User: The target is a DUF3718 domain-containing protein from Pseudidiomarina.

Target sequence: MLLLAAIGTLLPITPVSAQALSGTDELALVFCTYVRDNDSNRLRSKLRAERLRMRDIYSSVRCNDSSLIQFALRHKSYDIGRYIASSVEPEDIQASGDYEWARQHQLLDNPIGQVLRARLTQ

Starting minibinder: ENDYDYDKGYPSRAMLEALANGDPAAKRAYIEALRRRYADDEFLDDDFFDSLEDFDFAAFFRQFLEQ

A model of the two together, with the target as the first chain:
Amino acid sequence: MLLLAAIGTLLPITPVSAQALSGTDELALVFCTYVRDNDSNRLRSKLRAERLRMRDIYSSVRCNDSSLIQFALRHKSYDIGRYIASSVEPEDIQASGDYEWARQHQLLDNPIGQVLRARLTQ
Amino acid sequence: ENDYDYDKGYPSRAMLEALANGDPAAKRAYIEALRRRYADDEFLDDDFFDSLEDFDFAAFFRQFLEQ
């Protein structure tokens, strides 16, 4: 009986792809562009319009093989990077390896690095 | 030319590969497709699309080809 009844529950969400070619990936492109441009206000407004929180999308968005925090560090986007680093779960920051990545690239002496240190000592 | 899938909201495989290789014609076509698809979106305005002219699409789309 997997026939008709099985399809009535939830539309299967395409598995969260690693930046696959769906509309979700274009939303990721939008977020990556805001991070590059240090546009924290547009990021917050777009999240609200999509009814998403930063913690809902952090682990699934990659910007040129970087996490959003790493991408902000590469572009010196300190306003949006501080917002992101304060808004996501410490477990997701740890899973992305953001502190160690920033340390290895000598990118901890900045406002984002300060937030990363604070989140990891908590 | 119209290698963008408006129903699924992303470039075709061929356009993705051209974008990943830094093809300037593919970049222009992709930005035009986004302007058309999101013409009524109040959060994706002309300033946003102008800012995409400098975005590194090659690096962004290359991450999908190395899976």
């Amino acid at each position: 009986m997997l026939l008709l009844a099985a399809i009535g529950t939830l539309l299967p969400i395409t598995p969260v792809s690693a930046q696959a070619l769906s509309g979700t990936d274009e939303l990721a492109l939008v977020f990556c562009t805001y991070v590059r441009d240090n546009d924290s206000n547009r990021l917050r407004s777009k999240l609200r319009a999509e009814r998403l929180r930063m913690r809902d999308i952090y682990s699934s968005v990659r910007c040129n093989d970087s996490s959003l925090i790493q991408f902000a560090l590469r572009h010196k986007s300190y306003d949006i990077g501080r917002y992101i680093a304060s808004s996501v779960e410490p477990e997701d920051i740890q899973a992305s390896g953001d502190y160690e990545w920033a340390r290895q690239h000598q990118l901890l002496d900045n406002p984002i690095g300060q937030v990363l240190r604070a989140r990891l000592t908590q | 030319e119209n290698d963008y899938d408006y129903d699924k909201g992303y470039p075709s495989r061929a356009m993705l590969e051209a974008l990943a290789n830094g093809d300037p014609a593919a970049k222009r076509a992709y930005i035009e497709a986004l302007r058309r698809r999101y013409a009524d979106d109040e959060f994706l305005d002309d300033d946003f699309f102008d800012s995409l002219e400098d975005f590194d699409f090659a690096a962004f789309f290359r991450q999908f080809l190395e899976q």

Expert: Every structure and outcome here reflects how a prediction sees the interface, not a laboratory measurement.

User: Binder Leu44, in a loop, rests against target Val30. What does Leu44Lys do?

Expert: Predicted binding is reduced, so the starting design remains the template. Lysine still reaches target Val30 but lies near target Lys46, and binder Phe43 and Phe48 lose some contacts. Repulsion between the positive charges probably unsettles the loop.

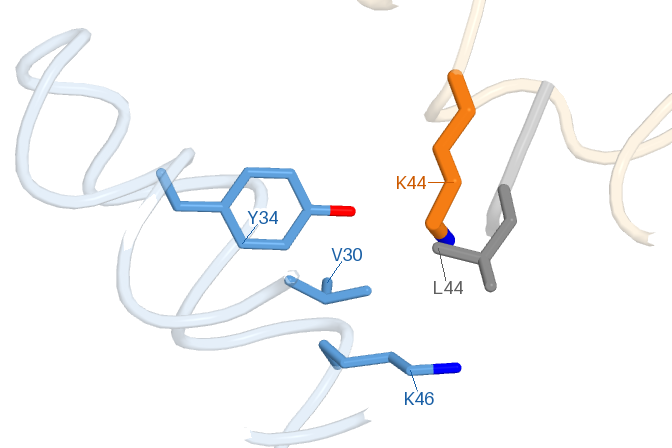
Leu44Lys with target Val30, Tyr34 and Lys46, showing the old side chain in gray, the new one in orange and target residues in blue. In every panel, a dashed line is a polar contact in that particular model; the discussion ignores those that don't recur across predictions.

User: Next door, binder Phe43 touches target Ser45, Lys46 and Ala49, and its backbone hydrogen-bonds to target Tyr34. How does Phe43Leu fare?

Expert: The calculation favors it, and this variant becomes the template. Leucine keeps the backbone bond and the contacts with target Ser45 and Lys46, giving up Ala49. A smaller hydrophobic side chain may fit more comfortably, though no new contact explains the gain.

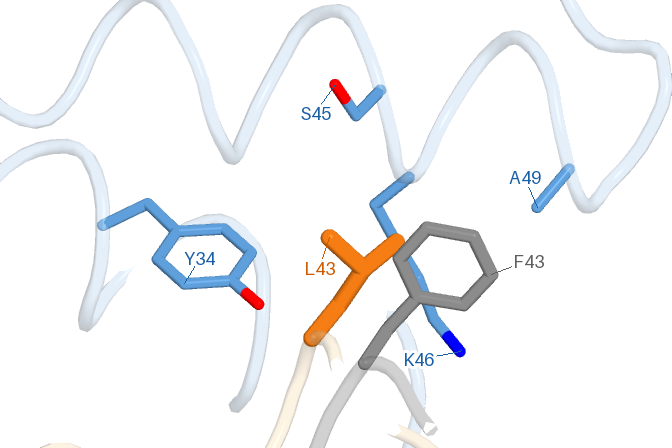
Phe43Leu with target Tyr34, Ser45, Lys46 and Ala49.

User: What if that leucine, lying against target Ser45 and Lys46, is swapped again, as Leu43Asp?

Expert: Predicted binding is weaker, and leucine stays. Aspartate retains the backbone bond to target Tyr34 and touches target Lys46, but forms no salt bridge and loses target Ser45. The site seems to suit a moderately sized nonpolar group better than a short charged one.

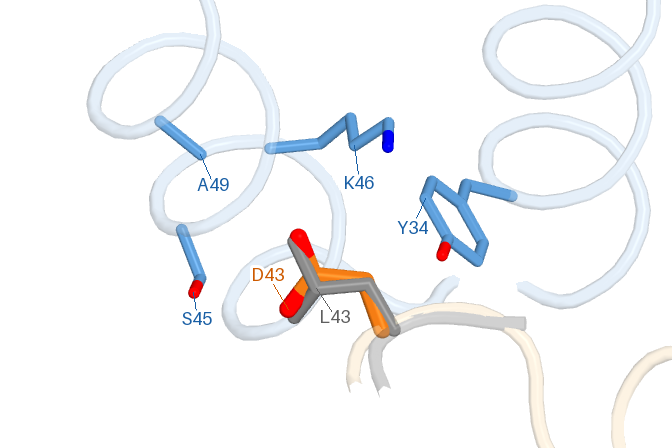
Leu43Asp with target Tyr34, Ser45, Lys46 and Ala49, the old binder overlaid on the new pose.

User: Binder Phe55 sits in a loop among target Leu29, Cys32, Thr33, Arg36 and Phe71. What happens with Phe55Glu?

Expert: It is strongly disfavored by the calculation, so the template keeps phenylalanine. The variant cannot be placed reliably on the target, leaving its contacts unknown. Putting a charge into this largely hydrophobic pocket is the likely problem.

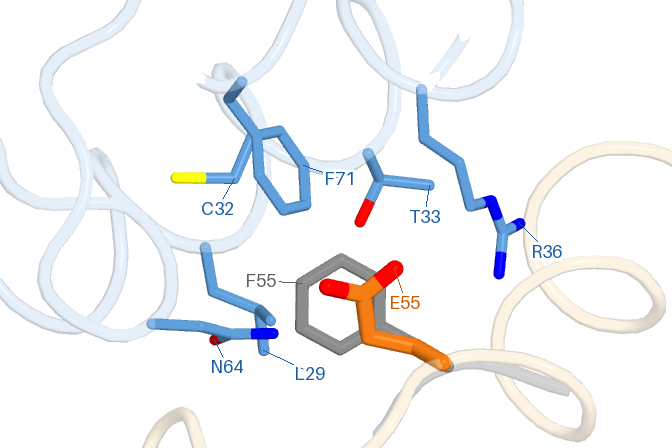
Phe55Glu overlaid on the earlier design's pose, with target Leu29, Cys32, Thr33, Arg36 and Phe71.

User: The binder's loop residue Asp45 forms a salt bridge with target Arg42. How about Asp45Glu?

Expert: This swap is predicted to destabilize the complex and is dropped. Glutamate only grazes target Arg42, which pairs with binder Asp47 instead, and binder Ser51 loses its hydrogen bond to target Asp37. With the charge preserved, the extra length probably spoils the geometry.

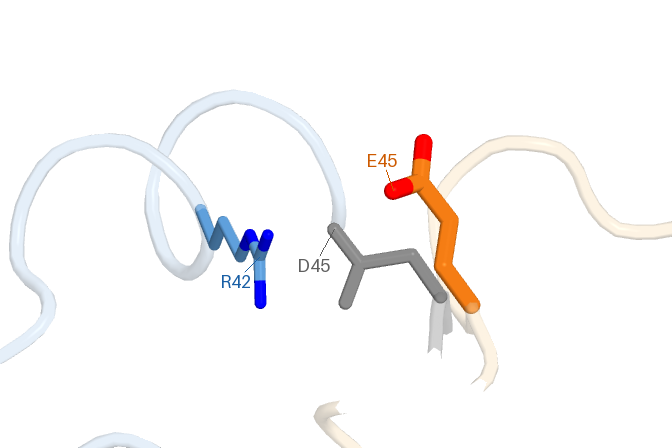
Asp45Glu with target Arg42.

User: In the template, Asp47 on the third helix has no consistent target contact. What comes of Asp47Ser?

Expert: Predicted binding is essentially unchanged, and the template stays as it is. Serine just brushes target Arg42. The charge at binder position 47 appears dispensable while Asp45 supplies the salt bridge.

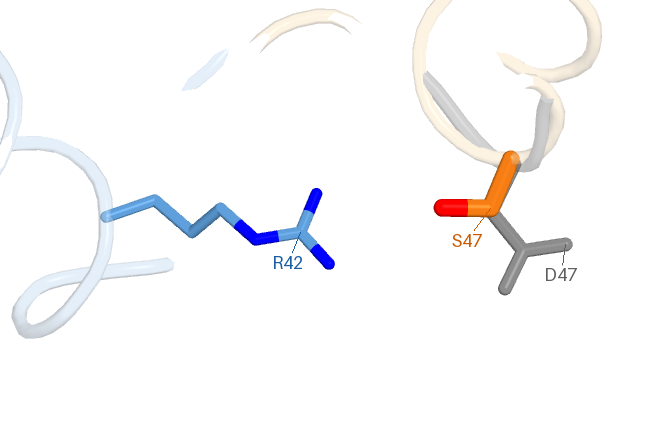
Asp47Ser with target Arg42.

User: Binder Leu34, on the second helix, leans on target Glu26. What does Leu34Gln do?

Expert: The calculation disfavors it, so leucine is retained. Glutamine hydrogen-bonds to target Glu26, but binder Tyr30 loses its own bond to that residue. Trading hydrogen bonds may not repay the loss of a nonpolar side chain.

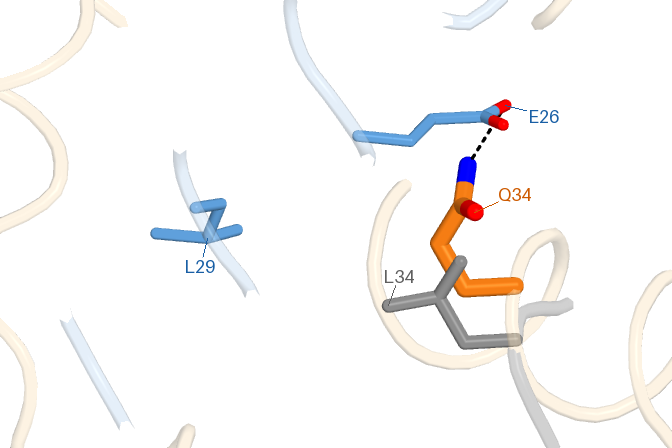
Leu34Gln with target Glu26 and Leu29.

User: On the binder's fourth helix, Gln63 touches target Arg62 and hydrogen-bonds to the target backbone at Arg62, Asn64 and Asp65. What about Gln63Tyr?

Expert: Predicted binding is reduced, and the swap is set aside. Tyrosine lies against target Arg62 and Asp65 without those bonds, while binder Phe55 loses target Thr33 and Phe71. Glutamine's amide, which both donates and accepts hydrogen bonds, probably matches this loop backbone better than a bulky ring.

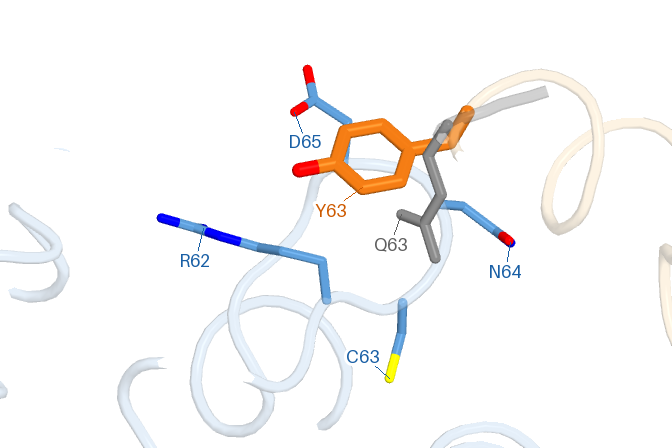
Gln63Tyr with target Arg62, Cys63, Asn64 and Asp65.

User: Binder Phe48, on the third helix, covers target Val30, Thr33 and Tyr34. How does Phe48Met compare?

Expert: This variant has weaker predicted binding, so phenylalanine stays. Methionine only skims the same residues. A thin, flexible chain apparently cannot cover this face of the target helix as a broad ring does.

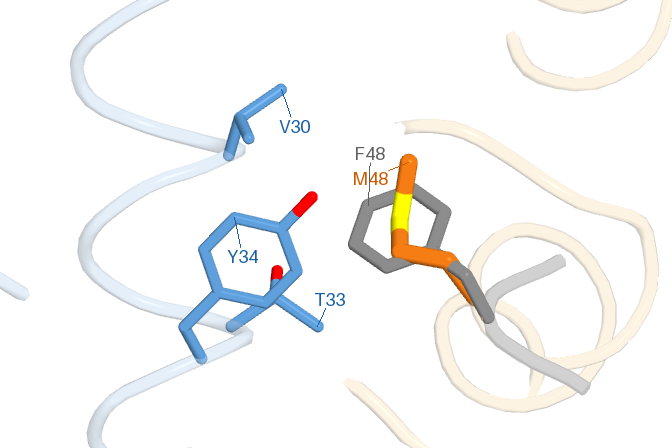
Phe48Met with target Val30, Thr33 and Tyr34.

User: Ala59, on the binder's fourth helix, contacts target Asn64. What is the outcome of Ala59Gly?

Expert: Predicted binding is improved, and the swap joins Phe43Leu in the template. Glycine hardly meets target Asn64, but the backbone of binder Asp56 now hydrogen-bonds to it. Removing the methyl group may make room for that bond, although binder Tyr30 loses contact with target Leu29.

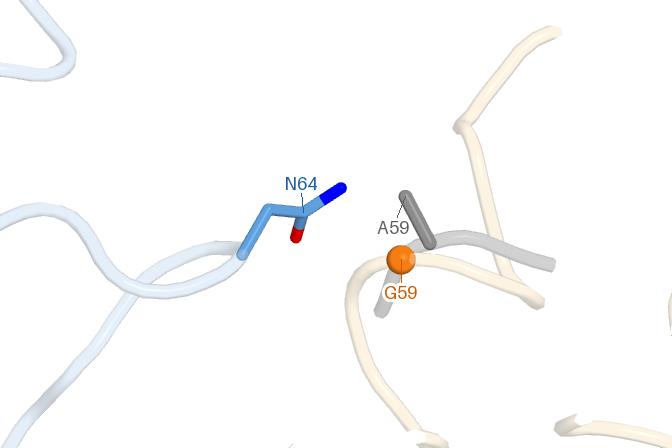
Ala59Gly with target Asn64.

User: Binder Lys8 lies in the N-terminal loop with no lasting target contact. And Lys8Asn?

Expert: It is predicted to stabilize the complex and is carried forward. Asparagine makes no lasting contact either. Elsewhere, binder Tyr10 meets target Asp25, and binder Tyr30 hydrogen-bonds to that aspartate and regains target Leu29, while binder Tyr4 loses its bond to target Glu26. The benefit looks indirect, perhaps through a change in the loop's shape.

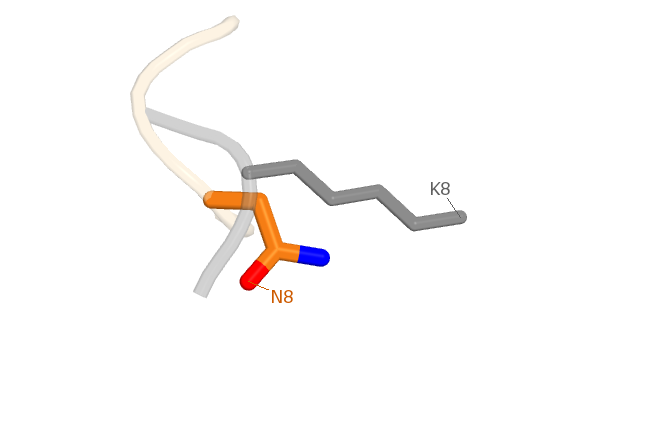
Lys8Asn, with no target residue near enough to draw.

User: Binder Phe55 still contacts target Leu29, Cys32, Thr33, Arg36 and Phe71. What does Phe55Asp give?

Expert: Predicted binding is far weaker, and the template is kept. Aspartate forms a salt bridge with target Arg36 but leaves the rest of the pocket, and binder Gln63 loses part of its hold on the target loop. Together with the glutamate variant, this suggests that charge pairing cannot replace the ring's hydrophobic contacts.

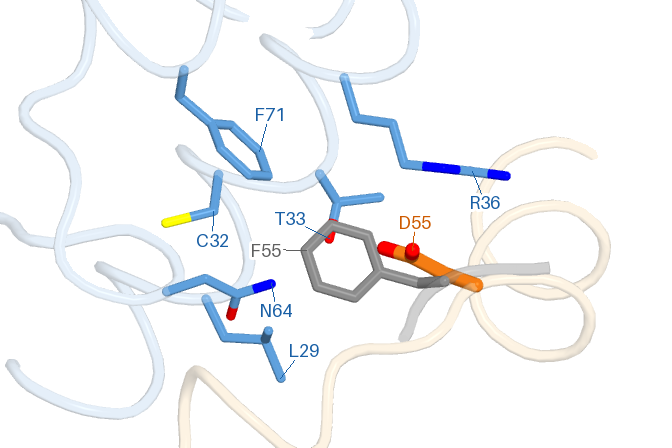
Phe55Asp with target Leu29, Cys32, Thr33, Arg36 and Phe71.

User: Back at binder Leu34, against target Glu26, how does Leu34Ile fare?

Expert: The calculation has no clear preference, so leucine remains. Isoleucine keeps the contact with target Glu26, with some reshuffling elsewhere. Set beside the glutamine result, this suggests that nonpolar character matters more here than exact branching.

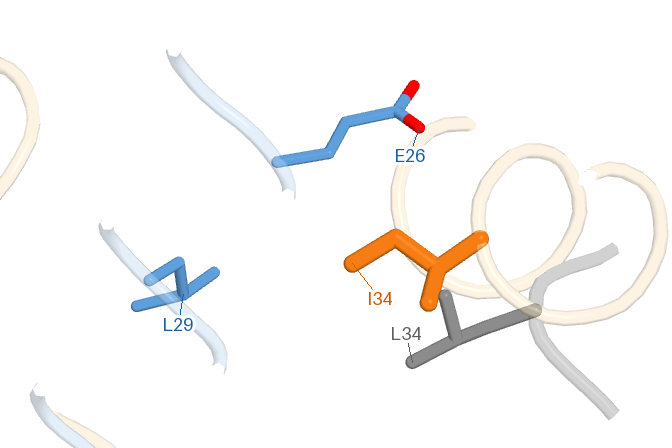
Leu34Ile with target Glu26 and Leu29.

User: The binder's loop residue Tyr10 rests on target Asp25. What happens with Tyr10Phe?

Expert: Predicted binding is about the same, and the swap is not adopted. Phenylalanine makes the same contact, so the tyrosine hydroxyl seems to contribute little.

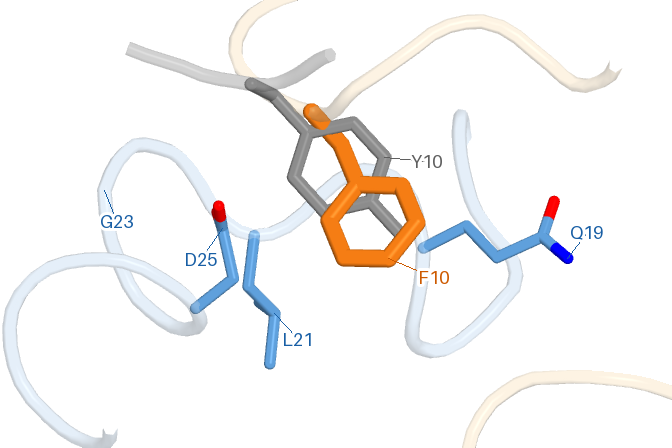
Tyr10Phe with target Gln19, Leu21, Gly23 and Asp25.

User: Binder Phe61, on the fourth helix, makes only glancing contact with target Asp25. What about Phe61Ile?

Expert: It is disfavored by the calculation, so phenylalanine stays. Isoleucine contacts target Leu21, binder Tyr10 shifts from target Asp25 to nearby residues, and binder Tyr30 loses target Asp25 and Leu29. The original ring may help position other binder side chains despite touching little of the target itself.

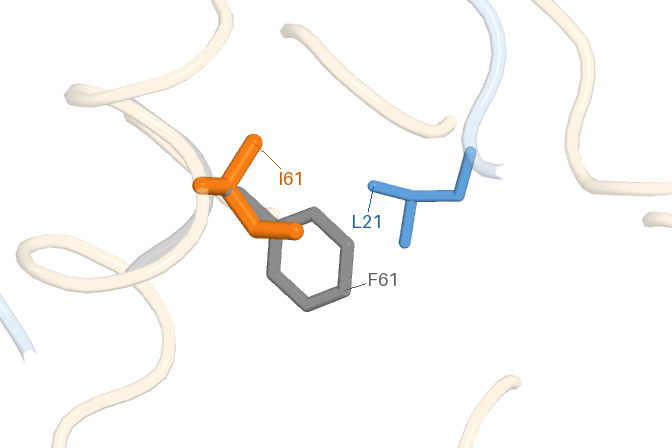
Phe61Ile with target Leu21, the old binder overlaid on the new pose.

User: Its neighbor in the binder, Phe60, sits against target Ala28, Leu29 and Cys32. What does Phe60Tyr do?

Expert: It leaves predicted binding roughly unchanged, and the template stands. Tyrosine touches target Leu29 and Cys63 and hydrogen-bonds to the Leu29 backbone, but no longer meets target Ala28 or Cys32. Binder Tyr30 also loses its bond to target Asp25. The gains and losses plausibly cancel.

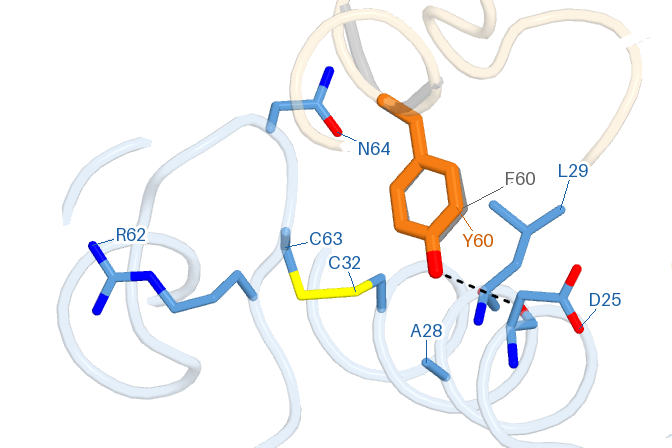
Phe60Tyr with target Ala28, Leu29, Cys32 and Cys63, the old binder overlaid on the new pose.

User: Binder Tyr38, on the second helix, lies against target Glu26. How does Tyr38Ile turn out?

Expert: The swap is predicted to destabilize the complex and is discarded. Isoleucine loses target Glu26 and scarcely reaches target Leu21. Hydrogen bonds from binder Ser51 to target Arg36 and from binder Asp56 to target Asn64 also disappear. The long aromatic side chain may help seat the binder as a whole.

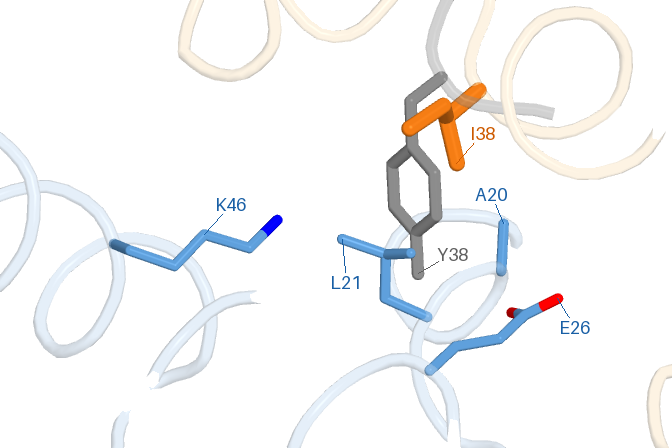
Tyr38Ile with target Ala20, Leu21, Glu26 and Lys46.

User: Phe64, on the binder's fourth helix, touches target Asp25. What comes of Phe64Met?

Expert: The calculation neither favors nor disfavors it, so phenylalanine is kept. Methionine preserves the contact, while the binder gains hydrogen bonding to target Asn64 and its Phe60 loses target Cys32. A ring does not appear essential at binder position 64.

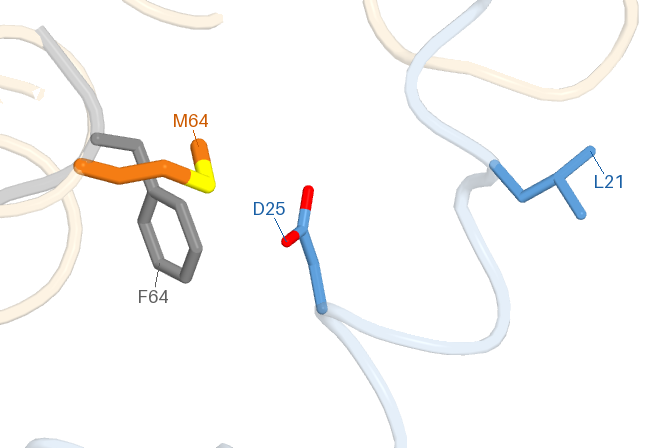
Phe64Met with target Leu21 and Asp25.

User: Which design is best overall?

Expert: The template carrying Lys8Asn/Phe43Leu/Ala59Gly. Its predicted binding is much stronger than that of the starting design, and its interface is modelled with confidence.

Final sequence: ENDYDYDNGYPSRAMLEALANGDPAAKRAYIEALRRRYADDELLDDDFFDSLEDFDFAGFFRQFLEQ

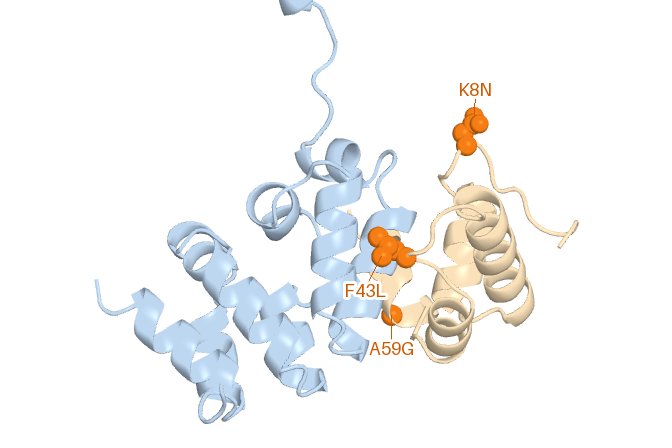
The whole final complex, with the target pale blue, the binder pale orange and side chains that differ from the start as orange spheres.

User: What does this target want from a binder?

Expert: The predictions favor hydrophobic coverage of the target helix around Leu29 to Tyr34. Binder Phe55 is the clearest anchor, filling the pocket lined by target Leu29, Cys32, Thr33, Arg36 and Phe71, while binder Phe48 spreads its ring over target Val30, Thr33 and Tyr34. Around them, the binder does best with leucine at 43 and 44, leucine or isoleucine at 34, and the rings of Tyr38 and Phe61.

The favored polar contacts seem to depend on fit. Binder Asp45 pairs with target Arg42, binder Gln63 bonds to the backbone of target Arg62 and Asp65, and binder Gly59 leaves space beside target Asn64. Asparagine is preferred to lysine at binder position 8, probably indirectly. The binder also tolerates phenylalanine at 10, serine at 47, tyrosine at 60 and methionine at 64, each taken singly.

Above all, the predictions argue against acidic residues at binder position 55. They also disfavor aspartate at 43, lysine at 44, glutamine at 34, a longer acid at 45, tyrosine at 63, and the nonaromatic replacements tried at 38, 48 and 61.